# Editing a minibinder against a blue copper domain protein

The surface this binder covered was made mostly of loops, with the edge of a strand alongside. It offered a methionine, a tyrosine and a histidine among small and polar residues. It belongs to a blue (type 1) copper domain-containing protein from Ginsengibacter hankyongi, and the sequence used may be one domain of that protein.

Target sequence: MFVSFSCSKSGNTPANNGTGGTGVTPGTVSIANMAFGPSSLTVKVGTTVTWKNNDGYAHTVTSDDGTSFNSGNIGGGASYSYVTKTAGTFAYHCNIHSGMTATLVVTQ

Starting binder, a helical miniprotein of 77 residues: QLSFKSEEDMYKKMEPLLKEYLKKAPELREEFEKKYGHLTDEEFLHILINQIYKEKVGYPDYENINELYKYFKKKYL

Here is the predicted structure of the unmutated complex.
Amino acid sequence: MFVSFSCSKSGNTPANNGTGGTGVTPGTVSIANMAFGPSSLTVKVGTTVTWKNNDGYAHTVTSDDGTSFNSGNIGGGASYSYVTKTAGTFAYHCNIHSGMTATLVVTQ
Amino acid sequence: QLSFKSEEDMYKKMEPLLKEYLKKAPELREEFEKKYGHLTDEEFLHILINQIYKEKVGYPDYENINELYKYFKKKYL
């Protein structure tokens, strides 16, 4: 009950996140209060996705598949960026804090 | 809903609230750690401050939350 930030920001969850409709759409994920926001982000192949760590301590962005992306430690206030390469659905987590999970959906 | 006239006012209003939460720290820490895994003292303090801020102010202001964290980390840790 103590951490209530995890899902209140659906982030304009329309299927065409970033909504330019014309090509590579920039994507941003906030890391705050032990959560990724939005918890599901959809972008096209070739989009740079940027995670901004708004907490004062480290998190990671680690794909569940073990190979697609791995930020290592993202210090408080720092960012990590990843250019999407293949279409698919990529679950990921913070490797430091076990309850922190999210999904990156990459479309063609 | 709590509001603040200055950083000093924010610290003065938030500290008694933090002290009340710290009385329940073992139970709160156990609950957070079930959800997030092991937490350092710094991480636990930051999570508590975030929770108090949301409950008393009604919305997150990450700059204020991180200022509170820096202030109380120095005083309590």

Every structure here was computed, and every verdict on binding came from a prediction about the interface, with nothing measured.

At the start, the binder's Y36, in helix 1, lay against target M34, and both Y36 and the following loop residue, G37, used their backbones to hydrogen-bond with target S98. From helix 2, E43 met target Y57 and H97, H46 met D55 and Y57, I47 met M34, and N50 met N33. In helix 3, Y62 rested on target A32 and N54, while N66 hydrogen-bonded to the backbone of N54. Each variant was made from the current lead, the best design up to that point, and compared with it.

## E31→A/H46→R

E31→A/H46→R gave a predicted loss. Binder E31, in helix 1, had no lasting contact with the target, whereas H46 had leaned on target D55 and Y57. Arginine might seem a natural partner for an aspartate, but the variant could not be placed on the target with confidence. Its long side chain may have been hard to accommodate, though the alanine could also have contributed.

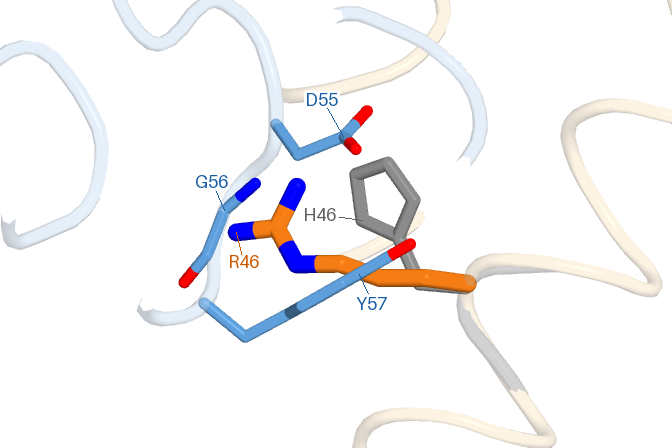
H46→R laid onto the earlier design's pose near target D55, G56 and Y57, with the old side chain gray, the new one orange and target residues blue. Throughout, dashed lines are the polar contacts of just the one model drawn; the description keeps to bonds found in a majority of the models.

## N50→Y/K54→T

This pair of helix 2 edits brought a large predicted gain and became the current lead. Tyrosine at binder position 50 met target N33, as asparagine had, while binder position 54 made no regular contact as lysine or threonine. The binder shifted, and its H46 now also reached target G56. An aromatic ring offers an asparagine's flat amide a broad face to lie against, a plausible benefit, but this variant could not separate the two edits.

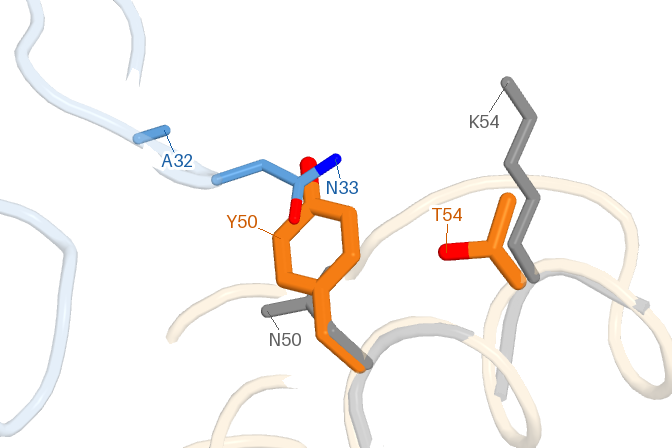
N50→Y/K54→T near target A32 and N33, with the old binder laid onto the new pose.

## Y36→G/L39→I

The result of Y36→G/L39→I was a predicted loss. Glycine kept the backbone-to-backbone hydrogen bond with target S98 but gave up the tyrosine's contact with M34. Binder loop position 39 only grazed M34, before and after. As the binder moved, its G37 lost the bond to S98 and its I47 came away from M34. The missing ring may have loosened this whole corner, although the isoleucine could share the blame.

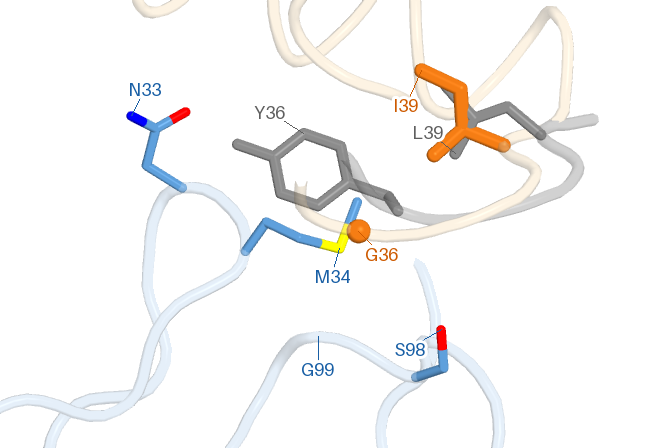
Y36→G/L39→I with target N33, M34, S98 and G99.

## Y62→L

Putting leucine in place of Y62 in helix 3 led to a predicted loss. It still touched target A32 and N54, but the binder settled differently and its H46 left target G56. A branched side chain probably covered this strand edge less well than a flat ring.

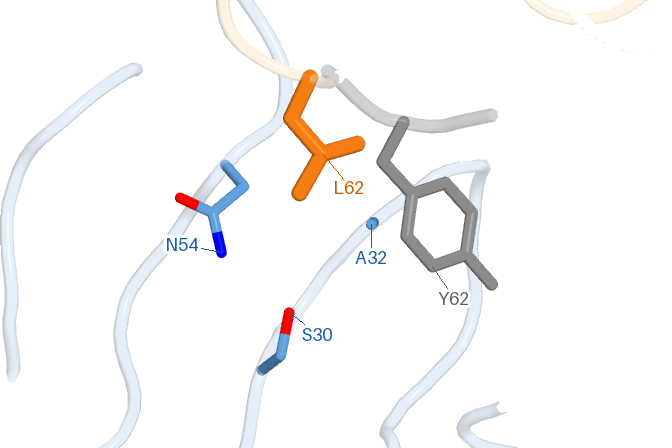
Y62→L beside target S30, A32 and N54.

## Y50→M

Y50→M produced a large predicted loss. Methionine maintained the contact with target N33, yet the binder moved and its N66 no longer hydrogen-bonded to the target's N54 backbone. With threonine still at binder position 54, this showed that the tyrosine itself mattered to the current lead. A flexible, greasy chain was apparently a poor substitute for a rigid ring.

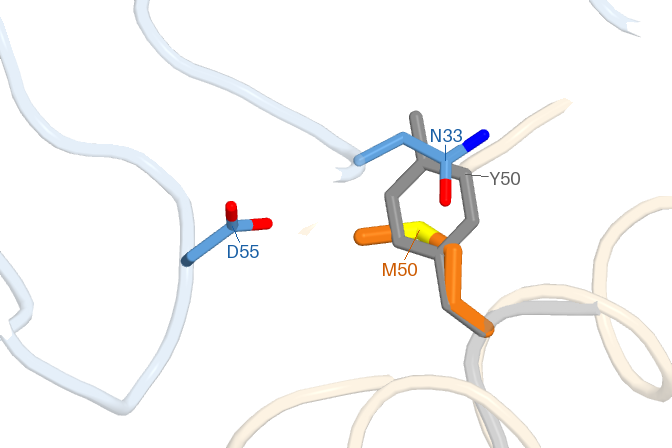
Y50→M near target N33 and D55, with the old binder laid onto the new pose.

## Y50→S

With serine at the same position, the predicted loss was also large. The short side chain hardly reached target N33, and the binder changed position. Serine has a hydroxyl, as tyrosine does, but holds it close to the backbone, which suggested that reach and surface area counted for more than simply having that group.

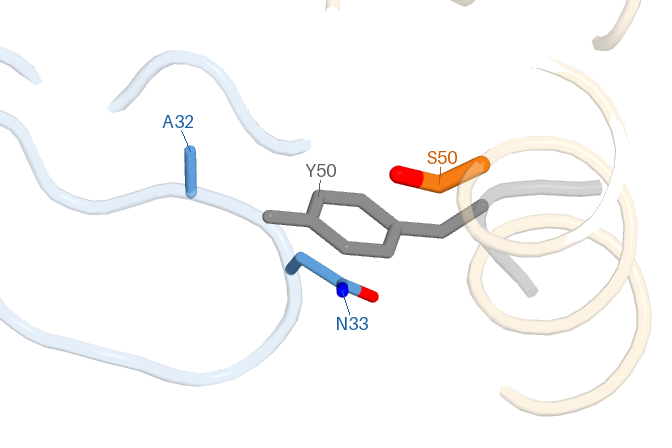
Y50→S beside target A32 and N33.

## Y59→F/Y62→L

Combining Y59→F with Y62→L resulted in a large predicted loss. In the current lead, binder loop residue Y59 lay against target F2, and Y62 against A32 and N54. The variant had no reliable modelled placement, so its contacts could not be read. Since the leucine alone had cost less, removing the hydroxyl of Y59 may have added to the damage, at least in this combination.

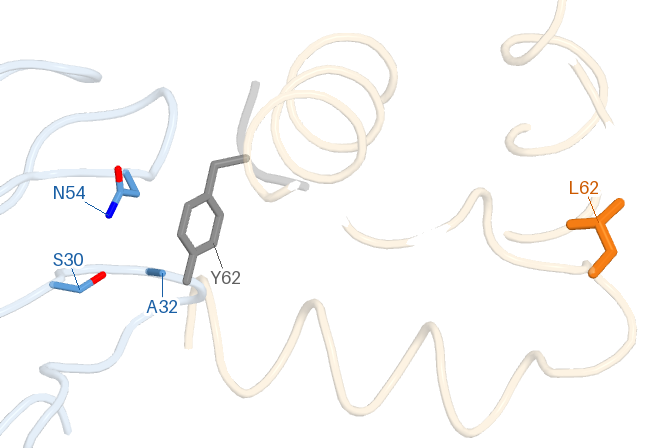
Y62→L near target S30, A32 and N54, with the variant laid onto the earlier design's pose.

## Y36→W/Y50→H

Y36→W/Y50→H left predicted binding about where it was, and neither edit was kept. In a shifted arrangement, tryptophan preserved the contact with target M34 and the backbone-to-backbone bond with S98, though a further backbone bond to S98 disappeared. Histidine stayed against target N33. Both edits exchanged one aromatic ring for another, which may explain the tolerance, but a benefit from one could have hidden a cost from the other.

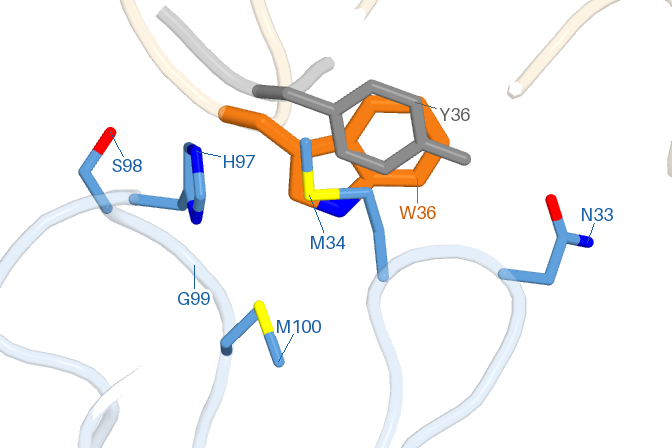
Y36→W with target N33, M34, H97, S98, G99 and M100.

## N64→V

The prediction for N64→V showed no real change, so the current lead stayed. Neither side chain at this helix 3 position engaged the target consistently. The binder moved and its H46 lost touch with target G56, a contact that seemed dispensable here.

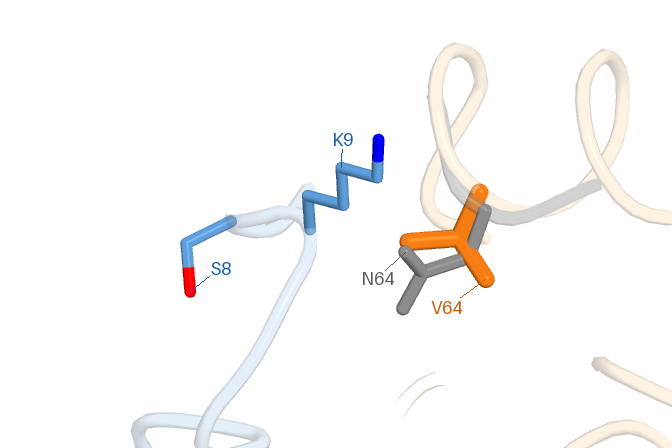
N64→V near target S8 and K9, with the old binder laid onto the new pose.

## E43→D

Shortening E43 to aspartate caused a large predicted loss. The binder's glutamate had lain against target Y57 and H97 and hydrogen-bonded to the histidine. With aspartate, the model found no trustworthy arrangement for the complex. The charge was the same and only one methylene was missing, so reach was the likely problem.

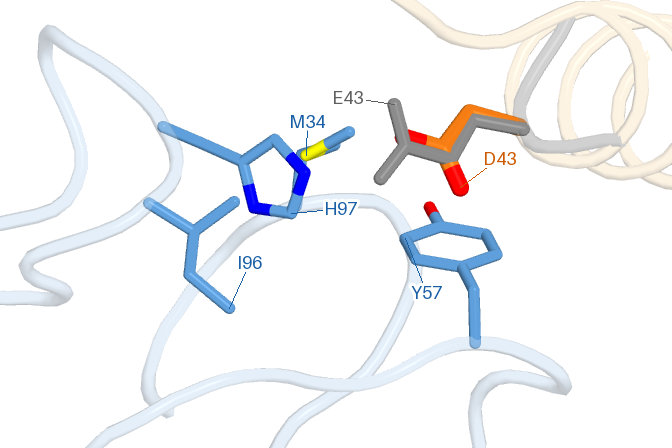
E43→D laid onto the earlier design's pose, with target M34, Y57, I96 and H97.

## E7→G/L39→M

A predicted loss followed E7→G/L39→M. Binder position 7, in helix 1, stayed clear of the interface, and methionine at 39 merely brushed target M34, as leucine had. The binder moved so that its Y50 picked up target A32, while Y36 and G37 each gave up a backbone bond to target S98. Glycine can destabilize a helix and methionine might have disturbed the loop, so either edit could have been responsible.

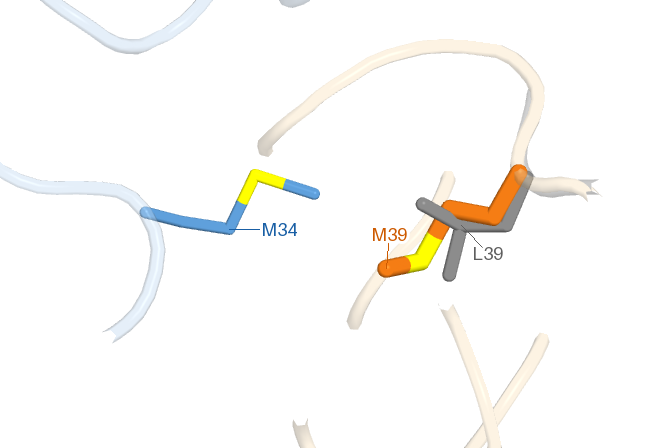
L39→M beside target M34.

## H46→G

H46→G delivered a large predicted gain and became the current lead. The binder's histidine had contacted target D55, G56 and Y57 and hydrogen-bonded to the G56 backbone, whereas glycine only skimmed Y57. But the binder resettled, and its Y69, in helix 3, came to rest on target G56 and Y57.

The histidine had probably been in the way despite its contacts, and removing it let a tyrosine ring cover the loop instead. That reading also fitted the earlier loss with a bulky arginine here, although that variant carried a second edit.

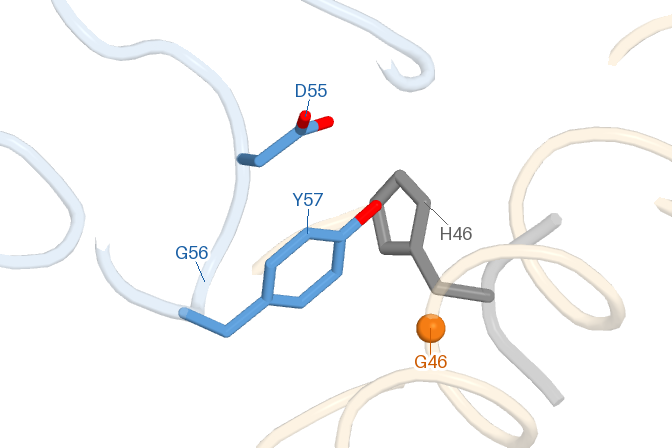
H46→G with target D55, G56 and Y57.

## Y36→L

For Y36→L, the predicted loss was large. Leucine retained the contact with target M34 and the backbone bonds to S98, and even added target F5 as the binder shifted. The contacts alone did not explain the result. One possibility is that methionine's sulfur, which often sits well against aromatic rings, found leucine a poorer partner.

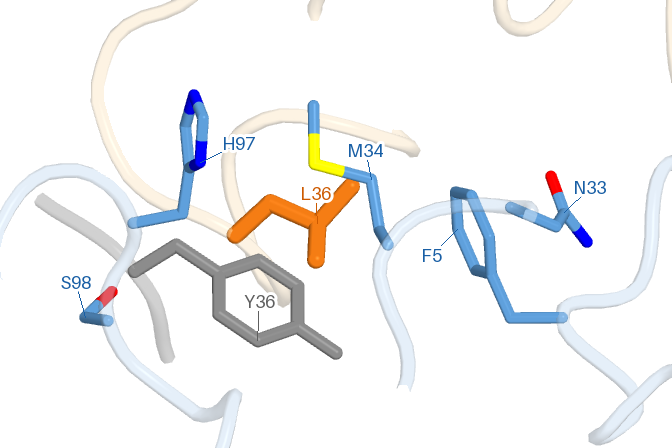
Y36→L among target F5, N33, M34, H97 and S98.

## E43→D with glycine at 46

Made on the current lead, E43→D again came out as a large predicted loss. This time the complex could be read: aspartate still hydrogen-bonded to target H97, but it traded Y57 for M34 and the binder moved. Glutamate's extra length seemed to let it hold the histidine and lie along the tyrosine at once.

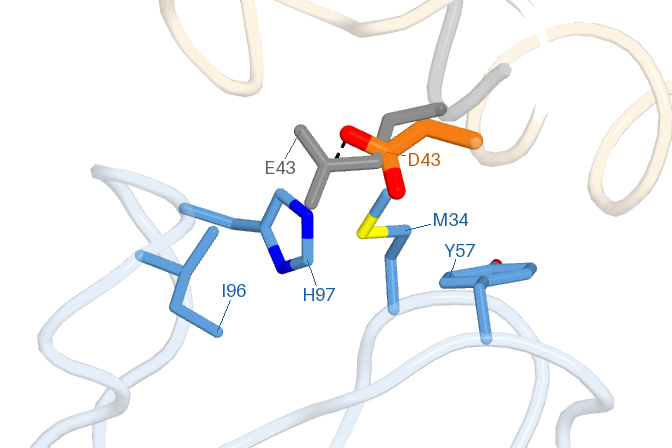
E43→D with target M34, Y57, I96 and H97.

## Y53→W/Y69→W

Two tryptophans, Y53→W/Y69→W, made little predicted difference and were not carried forward. Binder position 53, in helix 2, had no persistent target contact with either ring. W69 covered target G56 and Y57 just as tyrosine had, despite a shift in the binder. A glycine leaves the target's backbone exposed, and either flat ring appeared able to lie on it.

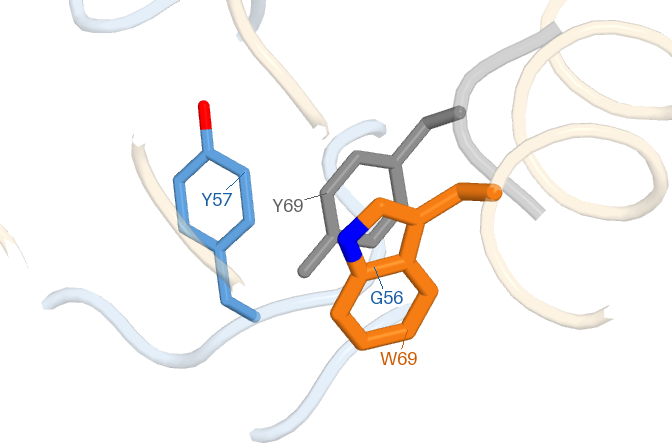
Y69→W beside target G56 and Y57.

## Y36→V

Valine at position 36 meant a predicted loss. Like leucine, it kept target M34 and the S98 backbone bonds and added F5, which the binder's F32 also reached after a shift. The contacts did not reveal why valine cost less than leucine, but neither matched the aromatic residue.

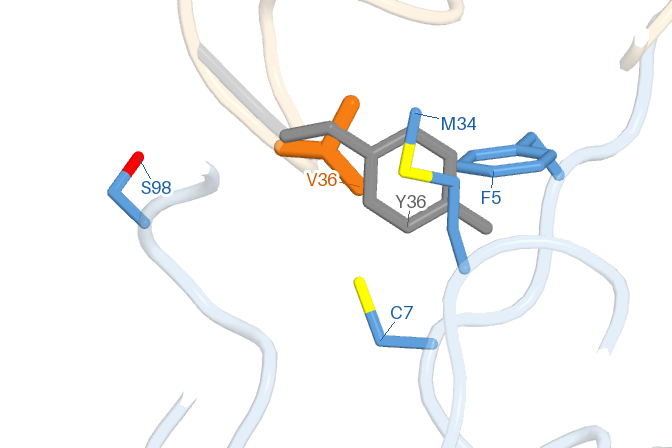
Y36→V near target F5, C7, M34 and S98, with the old binder laid onto the new pose.

## What the predictions favor on this target

The best design overall carried H46→G/N50→Y/K54→T. It showed a large predicted gain over the start, and its interface was modelled with confidence.

Final binder: QLSFKSEEDMYKKMEPLLKEYLKKAPELREEFEKKYGHLTDEEFLGILIYQIYTEKVGYPDYENINELYKYFKKKYL

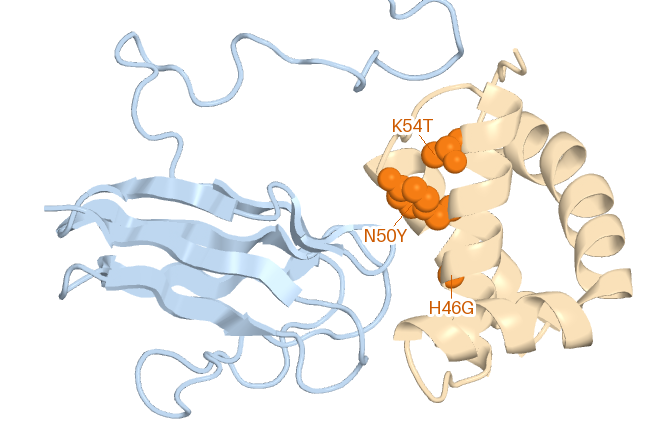
The whole final complex, with the target pale blue, the binder pale orange and side chains that differ from the start as orange spheres.

The predictions favor aromatic rings spread across these loops: binder Y36 on target M34, Y50 on N33, Y62 on A32 and N54, and Y69 on G56 and Y57. Other rings were tolerated at 36, 50 and 69, though only in paired edits. Binder position 43 was best served by glutamate, long enough to reach both target H97 and Y57, and position 46 by glycine, which apparently left room for Y69 to come in.

Around these, the binder's I47 rested on target M34, its N66 bonded to the N54 backbone, and the backbones of Y36 and G37 held target S98. I47, N66 and G37 were never edited, so their preferences remain untested.

The predictions argue against aspartate at binder position 43, bulk at 46, and the small or aliphatic replacements tried at 36, 50 and 62, even where those touch the same target residues as the rings they replace.